User: The target is a methyltransferase domain protein from Planctomycetaceae.

Target sequence: MNSPSEASTAGQAVYSKRILSIYDLWVLGISNSLIWKCRTRHILSWMNQSLTANHLDVGVGTGYYLEHCTFPDLNVRLGLLDLNSNSLAAATSRAGRYKPESYQADILQPLPDQPKRFDSVSLNYLLHCLPGDLTTKSILFDHLNQWLNPGAIISGSTILAEGIPRSLPARKLMNFYNEKKIFTNAADSRDELQSRLQSRYTDVELKVTGCVALFRARYTPSTTN

Starting minibinder: SEEESERRFVEMFFKFLRELLAAIRREKEKNGGKITIGKILYLILVYGDMYLMTFMFELPQQN

This is the structural model for those sequences.
Amino acid sequence: MNSPSEASTAGQAVYSKRILSIYDLWVLGISNSLIWKCRTRHILSWMNQSLTANHLDVGVGTGYYLEHCTFPDLNVRLGLLDLNSNSLAAATSRAGRYKPESYQADILQPLPDQPKRFDSVSLNYLLHCLPGDLTTKSILFDHLNQWLNPGAIISGSTILAEGIPRSLPARKLMNFYNEKKIFTNAADSRDELQSRLQSRYTDVELKVTGCVALFRARYTPSTTN
Amino acid sequence: SEEESERRFVEMFFKFLRELLAAIRREKEKNGGKITIGKILYLILVYGDMYLMTFMFELPQQN
Repeated sequence: MNSPSEASTAGQAVYSKRILSIYDLWVLGISNSLIWKCRTRHILSWMNQSLTANHLDVGVGTGYYLEHCTFPDLNVRLGLLDLNSNSLAAATSRAGRYKPESYQADILQPLPDQPKRFDSVSLNYLLHCLPGDLTTKSILFDHLNQWLNPGAIISGSTILAEGIPRSLPARKLMNFYNEKKIFTNAADSRDELQSRLQSRYTDVELKVTGCVALFRARYTPSTTN
Repeated sequence: SEEESERRFVEMFFKFLRELLAAIRREKEKNGGKITIGKILYLILVYGDMYLMTFMFELPQQN
């Protein structure tokens, strides 16, 4: 547990602006376009269509999407959830203008109570990094739903593998990343993702561009007394 | 810790460069001492992605 003093002293971003710029250019710019065949601007556009002024980002990475997305209001409540403290520090810095709430947690485990729920959530490039197949790792949606208001929008993007044509560079990278457990997506398919979403949400939209599934859905729980 | 990350980033860049050069040499050996510019660019793309993702994935967590 970090004290406020330790967070101030040791919580500065681990990555320099130079390192993040190189990563953004190569991985998010070049590789997304040429290897995964889905430009980062398309993922941003999908995200922008699904944002509200009360938003949670799960699997924040380096904070790139949060830095470049367009919220529908100047006053936004932004929450960040990630297991990786380096990622949370980077994303907090890049999205600092929103003074985000930071939650270090494993979405595959039950989450603590959230008295102030969210109206939208994004999961960009998260599912392919979570252990298990889509049936198993979809428990994250059950945990996440406890933090969502009725009518909330769920959106995201993930790299698929099963049933997806892949170029030689995509096959080489995907195999390497699965061996290293950087990816755990070997069984991830479009149909399974659609089924896991349809079992939990309404208004499910799913598009595949290159190796990437873009999805959106709406959380509509049954009304109770 | 930013200084440590920059130093580690530079160290991993030189590791990446050595492995890339070795991959280029292996490809040339397979093809009679020849390699196309397109194959070099392909290897650069793949190995660059591998090292950047590995660097970001394997960094120790900040306390």

Advisor: The structures and effects discussed here are a model's predictions, plausible but not verified by measurement.

User: Is the mutant with methionine 56 to phenylalanine and asparagine 63 to lysine predicted to bind more strongly?

Advisor: Yes, it appears to, and it becomes the working design. On the binder's second helix, Met56 rests against target Tyr15 and Tyr23. Phe56 keeps both and also reaches Ile19, Leu20 and Thr62, suggesting that a ring fills this largely hydrophobic pocket better. Loop position 63 makes no lasting contact either way, though neither mutation is tested alone.

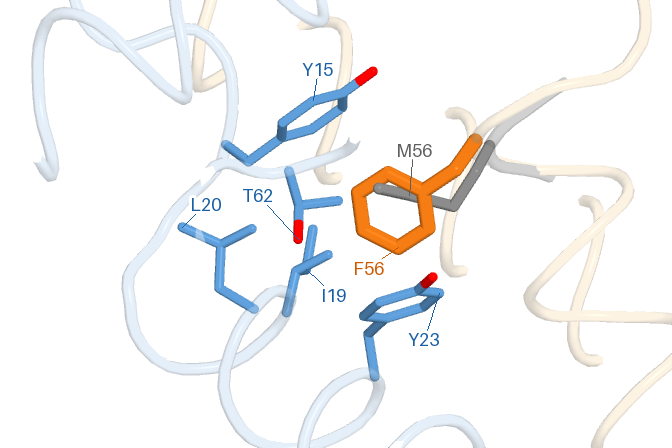
Methionine 56 to phenylalanine, with the old side chain gray, the new one orange, and target Tyr15, Ile19, Leu20, Tyr23 and Thr62 blue. Here and below, any dashes link polar atoms that lie close in one sampled model; the text goes by what most predictions agree on, which may be fewer bonds.

User: How does phenylalanine 9 to histidine alter the way the binder recognises the target?

Advisor: Predicted recognition worsens sharply. Phe9, on the first helix, lies against target Ile19 and Ile22, whereas the mutant cannot be placed reliably. A smaller, polar ring probably suits those greasy side chains poorly.

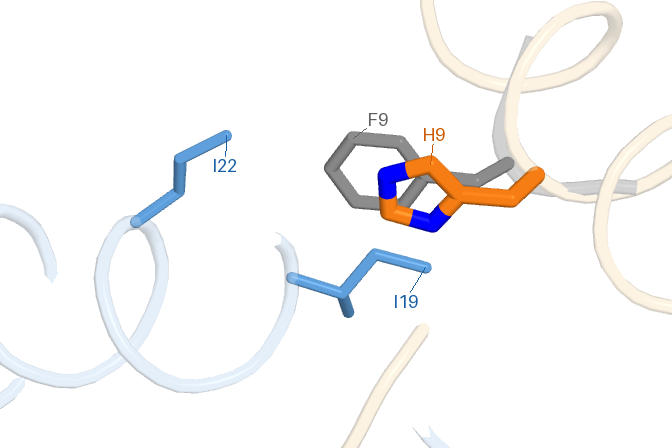
Phenylalanine 9 to histidine, laid onto the earlier design's pose, beside target Ile19 and Ile22.

User: Quick sanity check on serine 5 to asparagine with isoleucine 44 to methionine: gain, loss, or wash?

Advisor: A predicted wash, so neither is kept. Asn5, like serine, hydrogen-bonds to the backbone of target Val14 and touches Tyr15. Ile44 sits against target Trp26, which Met44 only grazes, at no evident overall cost.

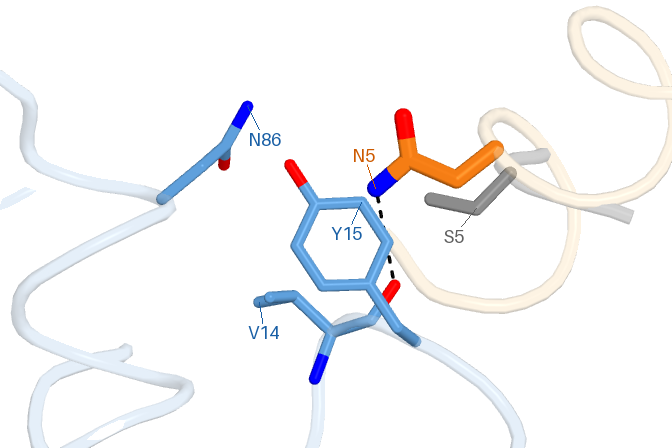
Serine 5 to asparagine, with target Val14, Tyr15 and Asn86.

User: Is the mutant with tyrosine 42 to valine and glutamate 58 to tryptophan expected to bind more strongly?

Advisor: Yes, it appears stronger, and both mutations join the working design. Val42 preserves the tyrosine's contact with target Pro169. Trp58 still lies against target Lys180 and Ile182, but trades the glutamate's salt bridge to Lys180 for a hydrogen bond to its backbone. The broad ring may cover this loop better, but either mutation could be responsible.

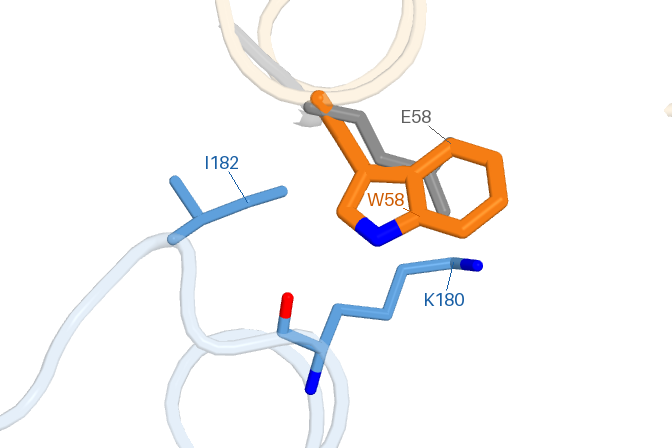
Glutamate 58 to tryptophan, with target Lys180 and Ile182.

User: How do glutamate 6 to leucine and leucine 45 to methionine alter recognition?

Advisor: Predicted recognition is essentially unchanged, and the working design stands. Leu6 gives up the glutamate's hydrogen bond to target Ser16 and salt bridge to Arg18, and only brushes Ile19. Met45 keeps the backbone hydrogen bond to target Trp26 and the contacts with Leu34 and Ile35, adding Ile30. The effects may cancel, or both may be small.

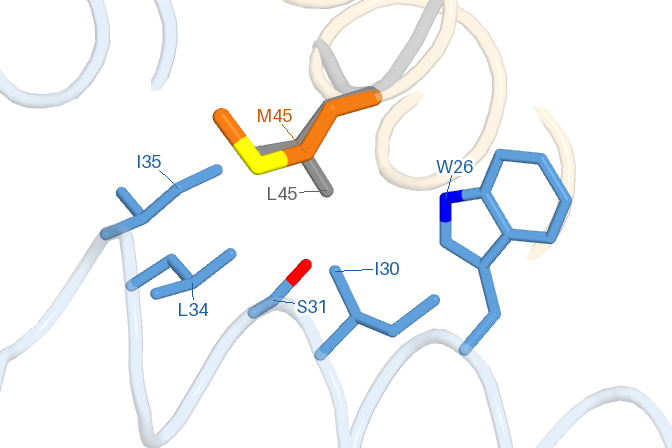
Leucine 45 to methionine, with target Trp26, Ile30, Ser31, Leu34 and Ile35.

User: Quick check on phenylalanine 57 to asparagine: gain, loss, or wash?

Advisor: A large predicted loss. Phe57 nestles against target Tyr23 and Gly61, while Asn57 touches Ile182 instead. Neighbouring binder Trp58 also loses its hydrogen bond. A short amide probably cannot replace the ring's nonpolar surface.

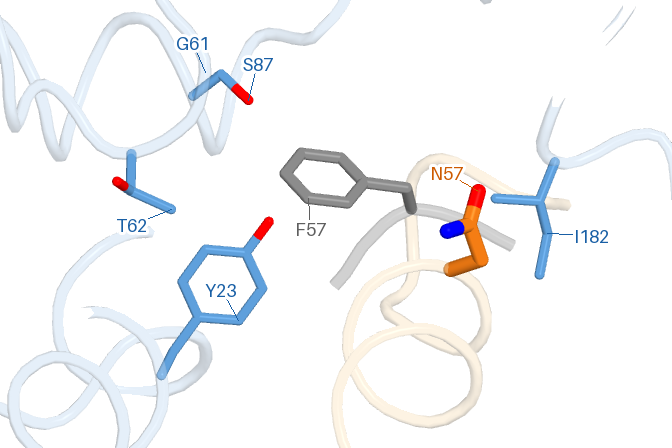
Phenylalanine 57 to asparagine, with target Tyr23, Gly61, Thr62, Ser87 and Ile182.

User: Is the glutamate 6 to lysine mutant predicted to bind more strongly?

Advisor: No, it appears to bind more weakly. Lys6 holds none of the glutamate's contacts with target Ser16, Arg18 and Ile19. Since the mutant carrying neutral leucine here holds its ground, the trouble may be a positive charge near Arg18, more than the missing salt bridge.

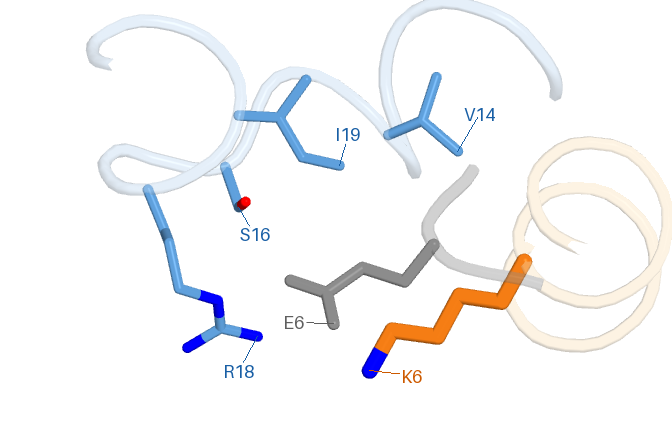
Glutamate 6 to lysine, with target Val14, Ser16, Arg18 and Ile19.

User: What does phenylalanine 9 to isoleucine do to recognition?

Advisor: It is predicted to worsen greatly. Ile9 loses target Ile22 and scarcely reaches Ile19, and the first helix also sheds its hydrogen bonds to target Val14 and Ser16. Together with the histidine result, this suggests the position needs both size and nonpolar character.

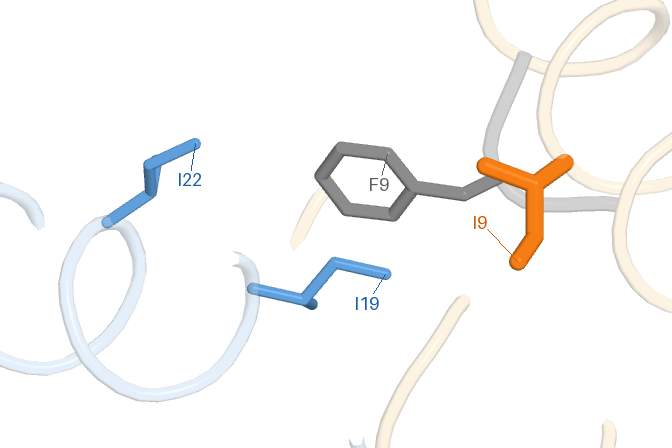
Phenylalanine 9 to isoleucine, with target Ile19 and Ile22.

User: Methionine 50 to arginine: gain, loss, or wash?

Advisor: A predicted loss. Arg50 keeps the methionine's contacts with target Leu173 and Phe176 and its backbone hydrogen bond to Tyr177, so local contacts don't explain it. A charge may be unwelcome on this hydrophobic patch, and binder Trp58 also loses its hydrogen bond.

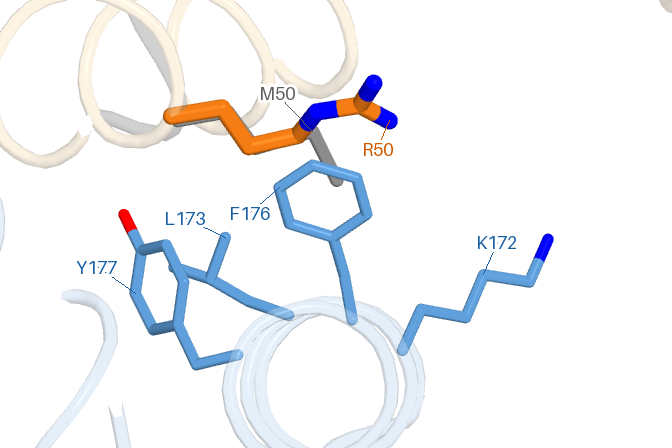
Methionine 50 to arginine, with target Lys172, Leu173, Phe176 and Tyr177.

User: Is the phenylalanine 56 to threonine mutant expected to bind more strongly?

Advisor: No, it appears to bind far more weakly. Thr56 still touches target Tyr15 and Tyr23 and gains a backbone hydrogen bond to Tyr15, but lets go of Ile19, Leu20 and Thr62. Methionine has similar contacts, which supports the idea that filling this pocket matters.

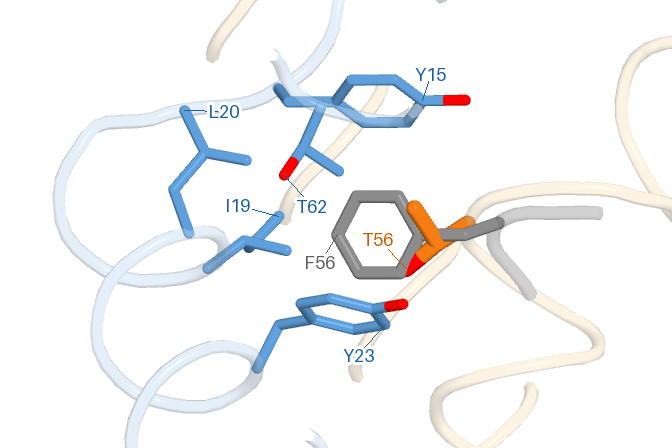
Phenylalanine 56 to threonine, with target Tyr15, Ile19, Leu20, Tyr23 and Thr62.

User: How do glutamate 2 to aspartate and phenylalanine 16 to glutamine alter recognition?

Advisor: Predicted recognition worsens. Asp2 touches target Ser16 just as glutamate does. Binder Phe16 makes glancing contact with target Phe176, which Gln16 lacks. Such a small difference explains little; the phenylalanine might also support the binder's fold, but the two mutations cannot be separated.

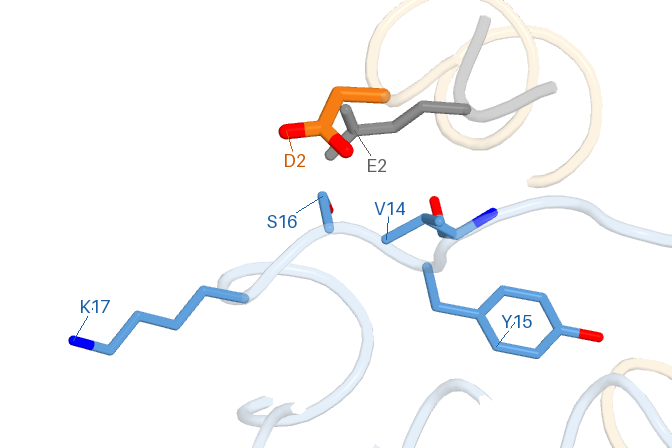
Glutamate 2 to aspartate, with target Val14, Tyr15, Ser16 and Lys17.

User: Quick check on glutamate 6 to valine with leucine 52 to tyrosine: gain, loss, or wash?

Advisor: A heavy predicted loss, with no dependable binding arrangement. In the working design, Glu6 pairs with target Arg18, and Leu52 fits among target Ile22, Tyr23, Trp26 and Val27. Tyrosine may crowd that space, although Val6 could contribute too.

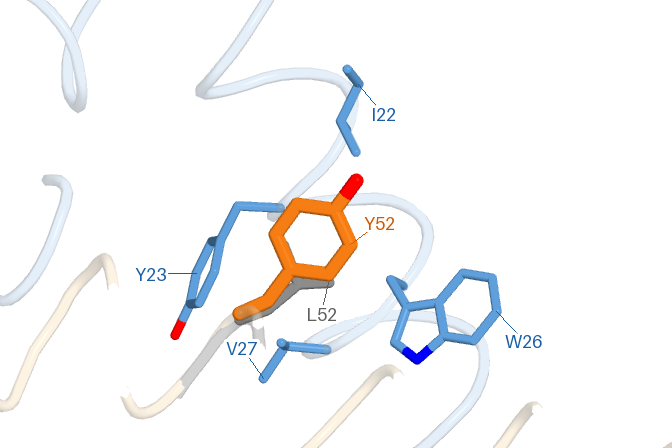
Leucine 52 to tyrosine, with target Ile22, Tyr23, Trp26 and Val27.

User: Is the mutant with serine 1 to lysine and leucine 45 to tyrosine predicted to bind more strongly?

Advisor: No, it appears much weaker, and its position on the target is uncertain. Ser1, at the binder's tip, only skims target Val14, while Leu45 lies against target Leu34 and Ile35. A rigid ring may not fit where flexible methionine does, but Lys1 cannot be ruled out.

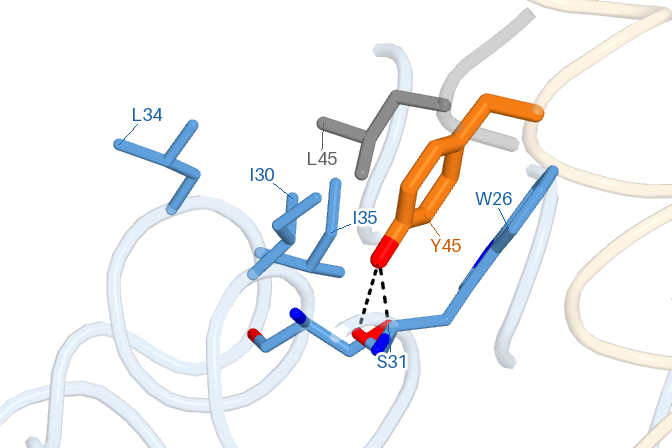
Leucine 45 to tyrosine, with target Trp26, Ile30, Ser31, Leu34 and Ile35.

User: How does proline 60 to arginine alter recognition?

Advisor: Predicted recognition improves, and this becomes the working design. At the end of the second helix, Pro60 hardly meets target Tyr15, Asn84 and Asn86. Arg60 forms a salt bridge with target Asp82, a hydrogen bond to Ser87 and a backbone hydrogen bond with Asn84. Its reach and positive charge appear to suit this polar, acidic spot.

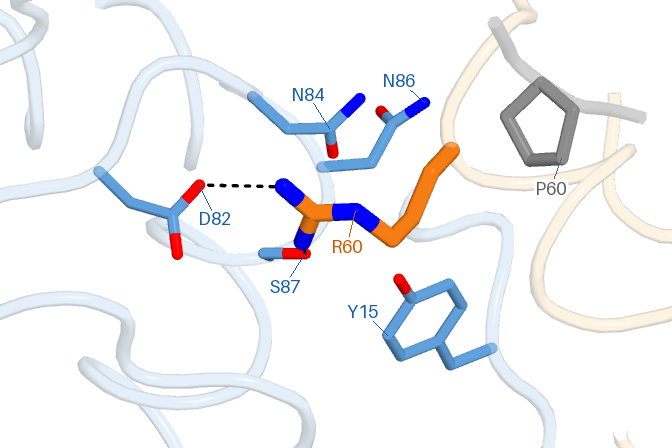
Proline 60 to arginine, with target Tyr15, Asp82, Asn84, Asn86 and Ser87.

User: Aspartate 49 to glutamate with arginine 60 to proline: gain, loss, or wash?

Advisor: A predicted loss, so the working design stays. Glu49 retains the aspartate's hydrogen bonds to target Ser31 and Tyr177, though not its backbone bond to Tyr177. Pro60 forfeits all the arginine's contacts. That reversal could account for the loss, leaving the glutamate's own effect unclear.

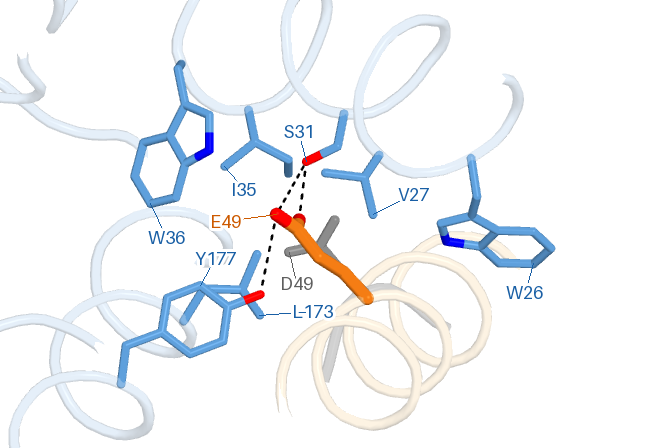
Aspartate 49 to glutamate, with target Trp26, Val27, Ser31, Ile35, Trp36, Leu173 and Tyr177.

User: Which design is best overall?

Advisor: The one carrying Val42, Phe56, Trp58, Arg60 and Lys63. It is predicted to bind far better than the starting design, with a confidently modelled interface.

Final sequence: SEEESERRFVEMFFKFLRELLAAIRREKEKNGGKITIGKILVLILVYGDMYLMTFFFWLRQQK

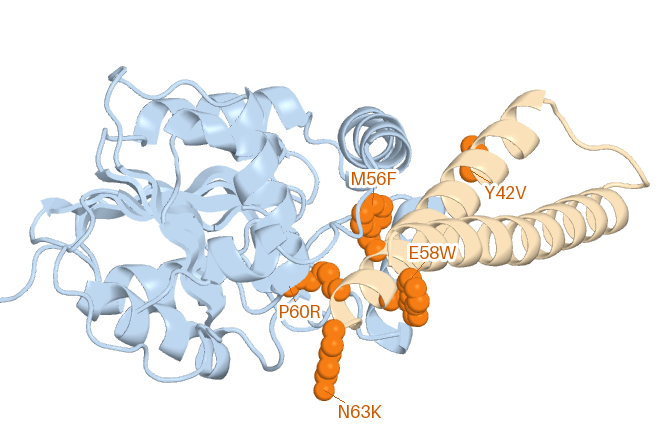
The whole final complex, with the target pale blue, the binder pale orange, and side chains that differ from the start as orange spheres.

User: What does this target want from a binder?

Advisor: The predictions favor a hydrophobic core flanked by well-placed polar groups. Large nonpolar rings suit binder position 9, against target Ile19 and Ile22; position 56, in the pocket around target Leu20 and Tyr23; and position 57, which ends up beside target Lys181 and Ile182. Aliphatic side chains suit binder 45 and 52, along the target helix bearing Trp26, and methionine suits 50, against target Leu173 and Phe176.

Among polar contacts, they favor binder Arg60 reaching target Asp82, and retain binder Asp49 bonded to target Ser31 and Tyr177. Binder Glu6 pairs with target Arg18 but seems replaceable by leucine. Binder Val42 and Trp58 are supported only as a pair, and Trp58 is not among the final model's main contacts.

They disfavor smaller or polar replacements at binder 9, 56 and 57, positive charge at 6 and 50, and, less certainly, tyrosine at 45 or 52.